Mutations in a nanobody modelled against ZnuC

A loop tryptophan, the first of an adjacent pair, is the most distinctive residue of this site on ZnuC, the ATP-binding protein of a zinc ABC transporter from Actinomycetes. The starting nanobody surrounds it with CDR1, CDR2 and framework residues. All structures and binding outcomes here come from computation, not measurement.

Target sequence: MTSSETPVLGLSGAAFGYDGNPVVSGVDLTVSRGEVVAVLGPNGSGKTTLVTGLLGLSEHLGGQVEILGTPLARLTDRTRLGYVPQRHTLGGGVRSTVSEVVATGLLASRPWWRPAGHTDRAAVERALDAVGLADRARFDVATLSGGQQRRVLIARALVAGPEVIVMDEPTAGVDRASQGVLAGVLQRLGRGGTTMLVVTHELAALRGVVDRIVEIDTGHVTFDGTPQAYADHQGEQARSVGRGAA

Starting nanobody: QVQLVESVGGLVQPGDSLRLSCAASGPTFGIVTIAWFRQVPGKEREFVSHISYLGSTNYADSVEGRFTISRDSAKRTVYLQMNTLAPEDTAAYYCAALVLRGGYYYGFDEYNSWGQGTLVTVSS

Co-folded model of the target and the binder:
Amino acid sequence: MTSSETPVLGLSGAAFGYDGNPVVSGVDLTVSRGEVVAVLGPNGSGKTTLVTGLLGLSEHLGGQVEILGTPLARLTDRTRLGYVPQRHTLGGGVRSTVSEVVATGLLASRPWWRPAGHTDRAAVERALDAVGLADRARFDVATLSGGQQRRVLIARALVAGPEVIVMDEPTAGVDRASQGVLAGVLQRLGRGGTTMLVVTHELAALRGVVDRIVEIDTGHVTFDGTPQAYADHQGEQARSVGRGAA
Amino acid sequence: QVQLVESVGGLVQPGDSLRLSCAASGPTFGIVTIAWFRQVPGKEREFVSHISYLGSTNYADSVEGRFTISRDSAKRTVYLQMNTLAPEDTAAYYCAALVLRGGYYYGFDEYNSWGQGTLVTVSS
Repeated sequence: MTSSETPVLGLSGAAFGYDGNPVVSGVDLTVSRGEVVAVLGPNGSGKTTLVTGLLGLSEHLGGQVEILGTPLARLTDRTRLGYVPQRHTLGGGVRSTVSEVVATGLLASRPWWRPAGHTDRAAVERALDAVGLADRARFDVATLSGGQQRRVLIARALVAGPEVIVMDEPTAGVDRASQGVLAGVLQRLGRGGTTMLVVTHELAALRGVVDRIVEIDTGHVTFDGTPQAYADHQGEQARSVGRGAA
Repeated sequence: QVQLVESVGGLVQPGDSLRLSCAASGPTFGIVTIAWFRQVPGKEREFVSHISYLGSTNYADSVEGRFTISRDSAKRTVYLQMNTLAPEDTAAYYCAALVLRGGYYYGFDEYNSWGQGTLVTVSS
């Protein structure tokens, strides 16, 4: 159990949406340091809107949203949040090396005209090593597989040493062998104390990675507990709902 | 949004050198890379060179060895030194930036800030 420390991420009655219309509301969620939390929900449940709300990309419509006790609207160092998007355009119209993509994770708090120093370059190297891509640093990112590109995005999220990394469907669209490599990376990061919030519609690839499961349905939290408690919860639901077996 | 202004180009002879500058004003947080492109009328815009936040440079095959991109942080300016110019280098040259949007947007879709362009003519 976590101590009496301030949660890394704290949501109290939080609501997010668009044009003043909430898509997800009444969200109570705390994420402790070193915790790996899965946010489950079907497509359309509001889980993506929750992610974009935490990032400031959808409207914060109600409640409190804090990182280490600081409201997100007042956060001056945006590198305290790392983000791994589901969709990416690596290999699009802009040619970039792997190290150049990872370095962009440092830019939220740095003016472009300040020269990159040894510390910045070392941070990029460490992030690439953490995802097993140190030997690909100078490669054109477009030449990497989709699974490798996903690991580049994880390194980008890590590079600034964030307080928490938010991941949107990190295993979606990745072949089964690459999902195994990716799950291994996430497991090592979690064991190393990295705080992660992983939004997904399925858990199979993430078994053994997550410490806690939060389920969202129809814009509301419907479960929050350990993986064992979630398995027990599903077992009880299956018995109580009944199946059409005669 | 960052604003980019190219220096005045010019008319030069084959074999000459010319240096273009791209001055940046406005917000410079979130700039990933600054690049030069060129366009001959009736043809598609062609990549020439870029310089990244890390100081890494890249060049099109057609200009590698002859052109050099560099940055002067104090002047907020990126330079394109063009040596051994040939008539084939005649074009409108554009400075462009790839700028991250919203602080959390990490996509590399396309260059999203462009200068007006400047004409370089190498006489035949």

Numbering is sequential along each chain, not by an antibody scheme. Every mutation is in the binder, and each variant is built on and compared with the best design so far.

The first variant, Leu100Met, changes a CDR3 leucine that packs against target Leu107. It is predicted to be a much weaker hit and is set aside. No reliable pose emerges, so it is only an inference that this spot suits branched leucine better than flexible methionine.

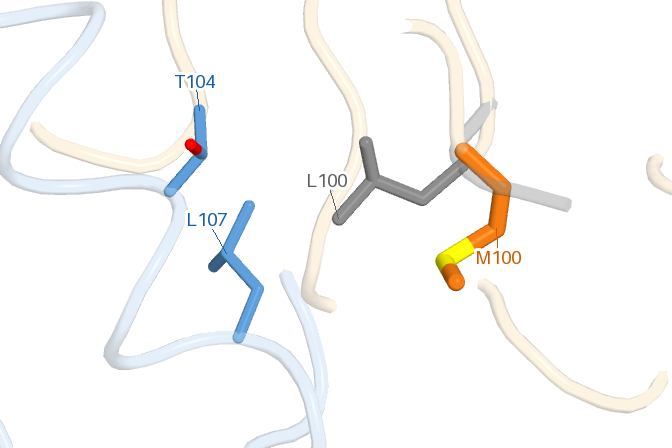
Leu100Met laid onto the earlier pose near target Thr104 and Leu107, with the old side chain gray, the new one orange and target residues blue. Here and below, any dashes link polar atoms that lie close in one sampled model; the text goes by what most predictions agree on, which may be fewer bonds.

Tyr53Val replaces a CDR2 tyrosine that lies against target Leu107, Trp112 and Ala116 and hydrogen-bonds to Asp120. The modelled interface is plausibly less stable, and the mutation is dropped. Its pose is uncertain, but valine may be too short to fill this hydrophobic space.

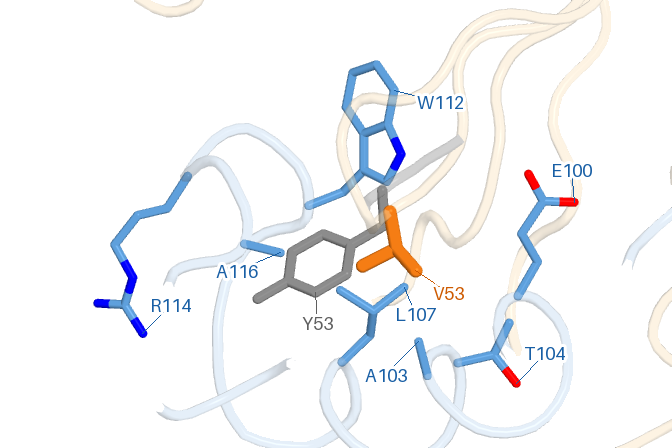
Tyr53Val with target residues including Leu107, Trp112 and Ala116.

Consider Leu54His in CDR2, where leucine touches target Ser99, Glu100 and Ala103 and its backbone bonds to Arg121. Predicted binding hardly changes, so leucine stays. Histidine touches only Glu100, while binder Tyr53 trades its bond to target Asp120 for one to the Glu100 backbone, perhaps balancing gains and losses.

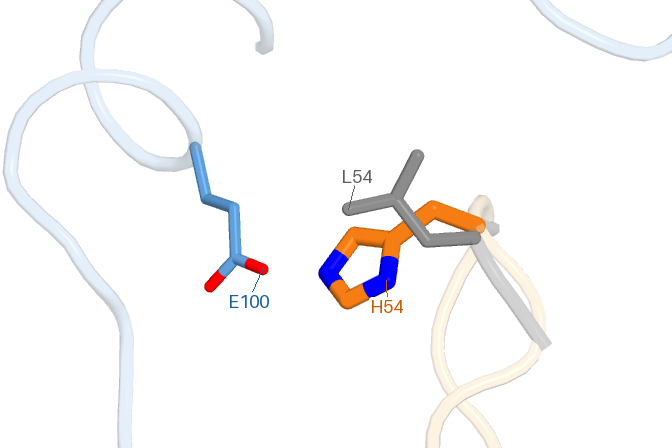
Leu54His beside target Glu100, with the old binder laid onto the new pose.

Tyr53Leu returns to the tyrosine lying against target Leu107, Trp112 and Ala116. This binder is a stronger predicted hit and becomes the best design so far. Leucine packs against target Ala103, Leu107 and Trp112, giving up the Asp120 bond. It probably reaches further than valine and fits more easily than tyrosine.

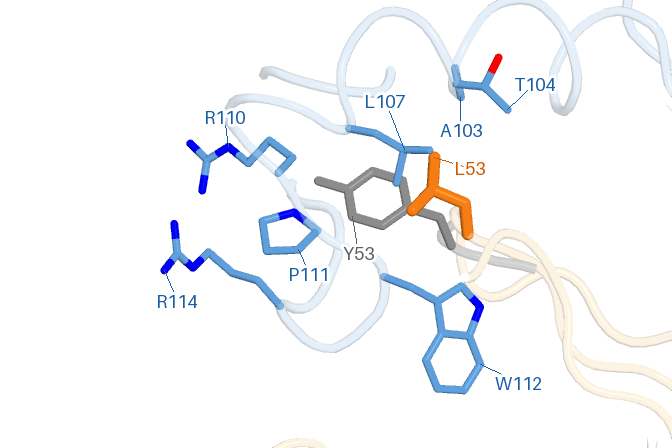
Tyr53Leu with target residues including Ala103, Leu107 and Trp112.

Tyr105Arg removes a CDR3 ring resting on target Leu57 and Tyr83. The computed interface is plausibly as stable as before, and tyrosine is retained. Arginine only grazes Leu57, but the backbone of binder Phe108 gains a bond to target Thr89, which may compensate.

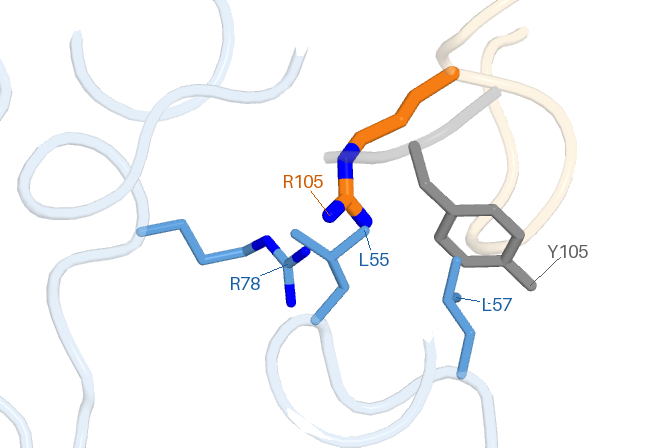
Tyr105Arg near target Leu55, Leu57 and Arg78, with the old binder laid onto the new pose.

Next is Tyr104Asp, at a CDR3 residue whose backbone hydrogen-bonds to target Arg156. It tends to leave predicted binding alone and is not adopted. Aspartate finds no lasting partner, while binder Phe108 gains a backbone bond with target Val94. The ring appears dispensable.

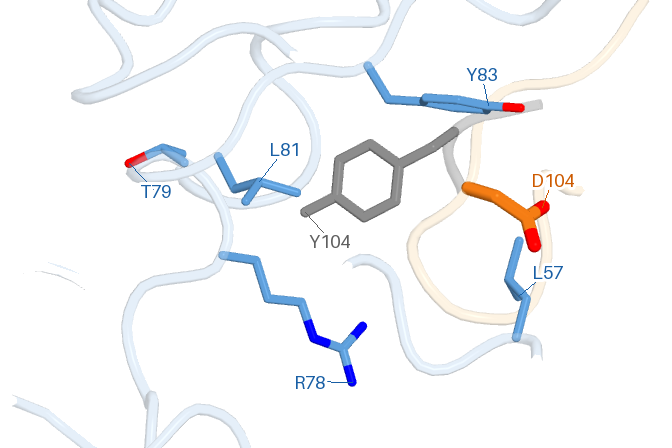
Tyr104Asp with target residues including Leu57, Arg78 and Tyr83.

Thr33Arg lengthens a CDR1 residue that only brushes target Trp112. The variant is predicted to be a stronger hit and is carried forward. Arginine forms a salt bridge with target Glu100 and hydrogen-bonds to Ser96 and the Arg95 backbone. Its reach and positive charge likely outweigh the loss of binder Ser52's bond to Glu100.

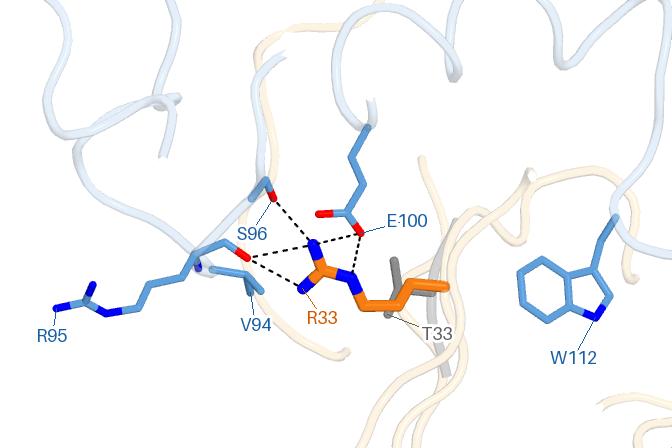
Thr33Arg with target residues including Arg95, Ser96 and Glu100.

Asn58Tyr enlarges a CDR2 residue with no consistent target contact. The modelled interface is plausibly far less stable, so asparagine remains. Tyrosine packs against and bonds to target Glu100, but binder Phe108 and Asp109 lose their bonds to target Thr89. The added bulk may shift the binder at CDR3's expense.

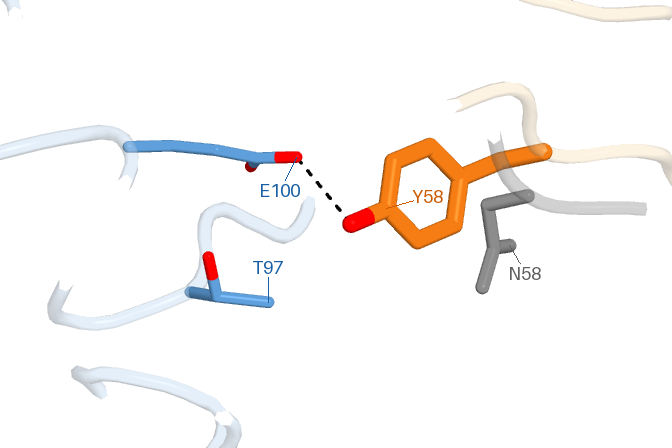
Asn58Tyr beside target Thr97 and Glu100.

Consider Ile34Leu, at a CDR1 residue touching both target Trp112 and Trp113. It sharply worsens predicted binding and is discarded. Leucine keeps only Trp112, and bonds from binder Thr28 to target Trp113 and binder Phe108 to target Thr89 disappear. Moving the side-chain branch may disturb how the tryptophans are seated.

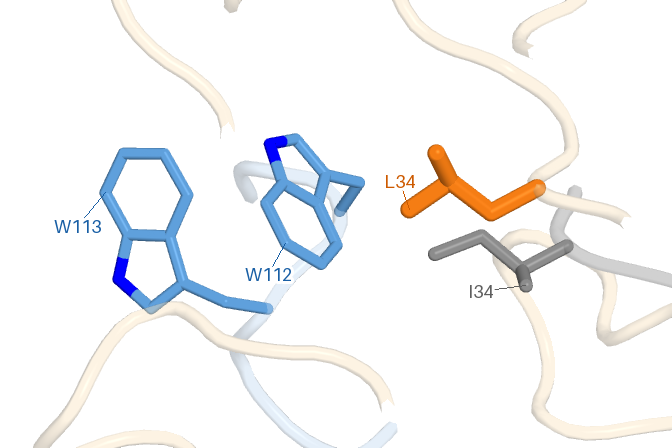
Ile34Leu beside target Trp112 and Trp113.

Gly30Phe puts a ring on a CDR1 glycine that skims target Leu107. This binder is a weaker predicted hit, and glycine stays. Phenylalanine packs against Leu107, and the backbone of binder Val32 gains a bond to target Trp112. These contacts do not explain the decline, though the loop may need glycine's flexibility.

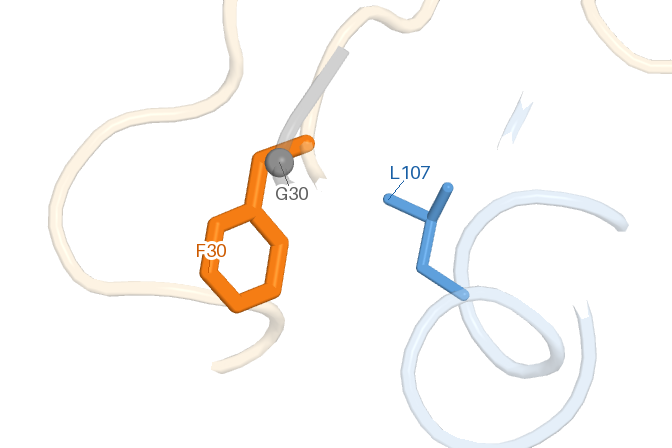
Gly30Phe beside target Leu107.

Leu53Tyr restores the original residue where leucine now contacts target Leu107 and Trp112 and bonds through its backbone to Arg110. The computed interface is plausibly much less stable, so leucine is kept. Tyrosine regains target Ala116 and Asp120, but binder Leu54 loses both, suggesting that the ring crowds out its neighbor.

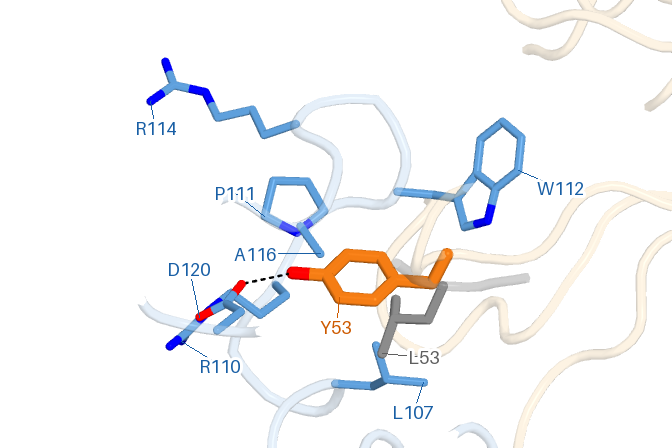
Leu53Tyr with target residues including Leu107, Trp112, Ala116 and Asp120.

Leu98Trp alters a CDR3 leucine seated on target Val94. Predicted binding worsens greatly, and the mutation is dropped. Tryptophan leaves Val94 and merely brushes target Ser96, while binder Val32 loses target Leu107 and binder Phe108 its bond to target Thr89. The indole is probably too large here.

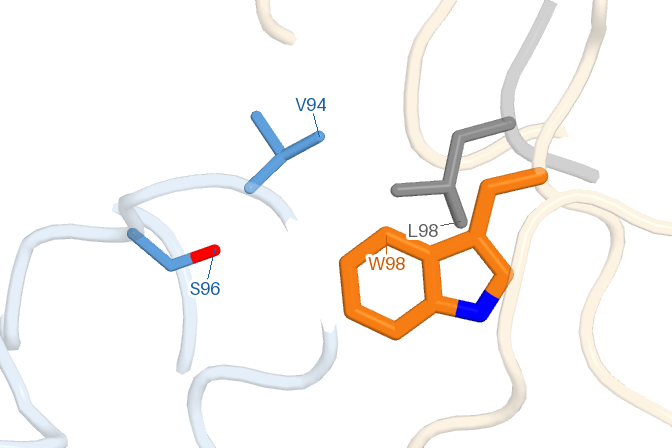
Leu98Trp beside target Val94 and Ser96.

Ser52Asn changes a CDR2 serine lying against target Glu100. The variant is a comparable predicted hit and is not taken up. Asparagine only grazes target Glu100 and Trp112, and binder Arg33 loses its bond to target Ser96. A new backbone bond between binder Phe108 and target Val94 may offset this.

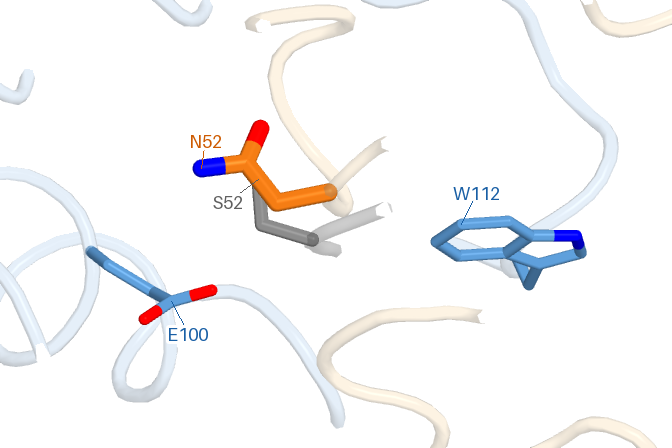
Ser52Asn beside target Glu100 and Trp112.

Gly103Asp adds a charge to a CDR3 position with no persistent target contact. The modelled interface is plausibly more stable, making this the best design so far. Aspartate also has no regular partner, although binder Ser52 recovers its bond to target Glu100. The contacts give no direct explanation, and an effect on loop shape is one possibility.

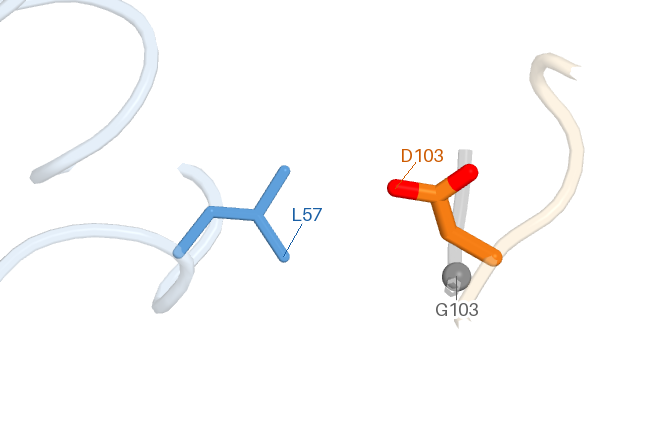
Gly103Asp near target Leu57.

Consider Phe29Ser, at a CDR1 ring that by now only skims target Leu107 and Ala108. It tends to improve predicted binding and is retained. Serine still grazes Leu107, and no other contacts change. The cause is unclear, though shedding a poorly packed hydrophobic ring may help.

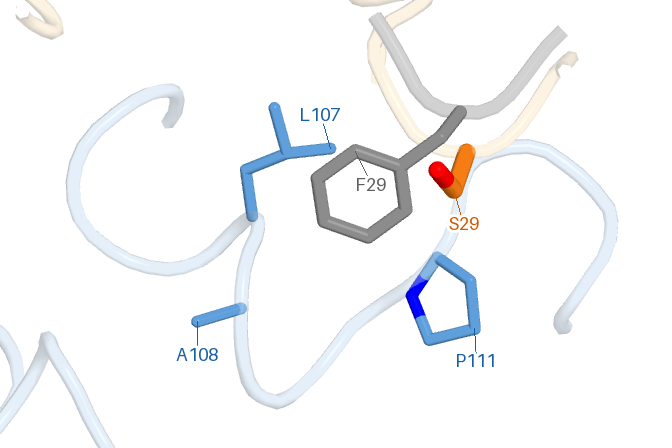
Phe29Ser near target Leu107, Ala108 and Pro111.

Asp109His replaces a CDR3 aspartate resting against target Thr89. This binder is a comparable predicted hit, so aspartate stays. Histidine keeps the contact and adds a hydrogen bond to Thr89, which suggests that neither this bond nor the negative charge is decisive.

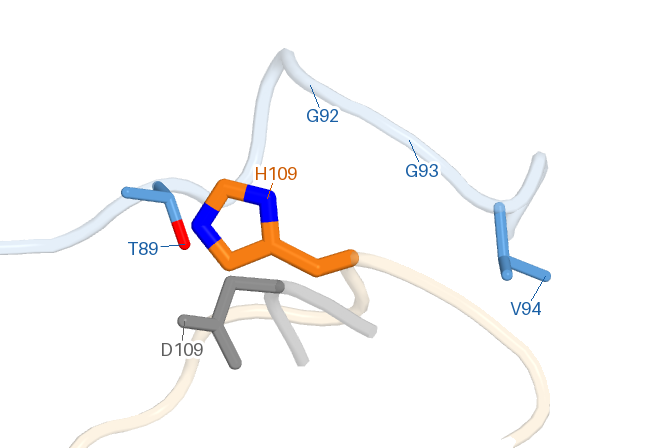
Asp109His with target Thr89, Gly92, Gly93 and Val94.

The best design overall carries Phe29Ser/Thr33Arg/Tyr53Leu/Gly103Asp. It is predicted to bind far better than the starting nanobody, with a confidently modelled interface.

Final nanobody: QVQLVESVGGLVQPGDSLRLSCAASGPTSGIVRIAWFRQVPGKEREFVSHISLLGSTNYADSVEGRFTISRDSAKRTVYLQMNTLAPEDTAAYYCAALVLRGDYYYGFDEYNSWGQGTLVTVSS

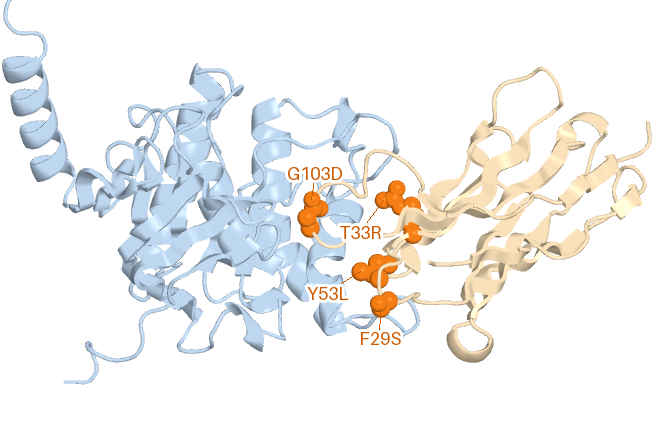
The final complex, with the target pale blue, the binder pale orange and side chains that differ from the start as orange spheres.

The predictions favor a closely fitted hydrophobic surface around target Trp112 and Leu107, supplied by binder Ile31, Val32, Ile34, Ile51, Leu53 and Leu100, with Thr28 and framework Arg71, Ser73 and Arg76 holding target Trp113. Shape matters: leucine is preferred to tyrosine or valine at binder position 53 and to methionine at 100, and isoleucine to leucine at 34. For target Glu100, they favor a long, positive arginine at binder position 33, accompanied by the hydrogen-bonding His50, Ser52 and Ser56.

Away from this core, the models favor serine at binder position 29 and aspartate at 103, for less certain reasons, and tolerate the substitutions tried at 52, 54, 104, 105 and 109. They disfavor large aromatic side chains at binder positions 30, 53, 58 and 98, even where a ring makes new contacts of its own.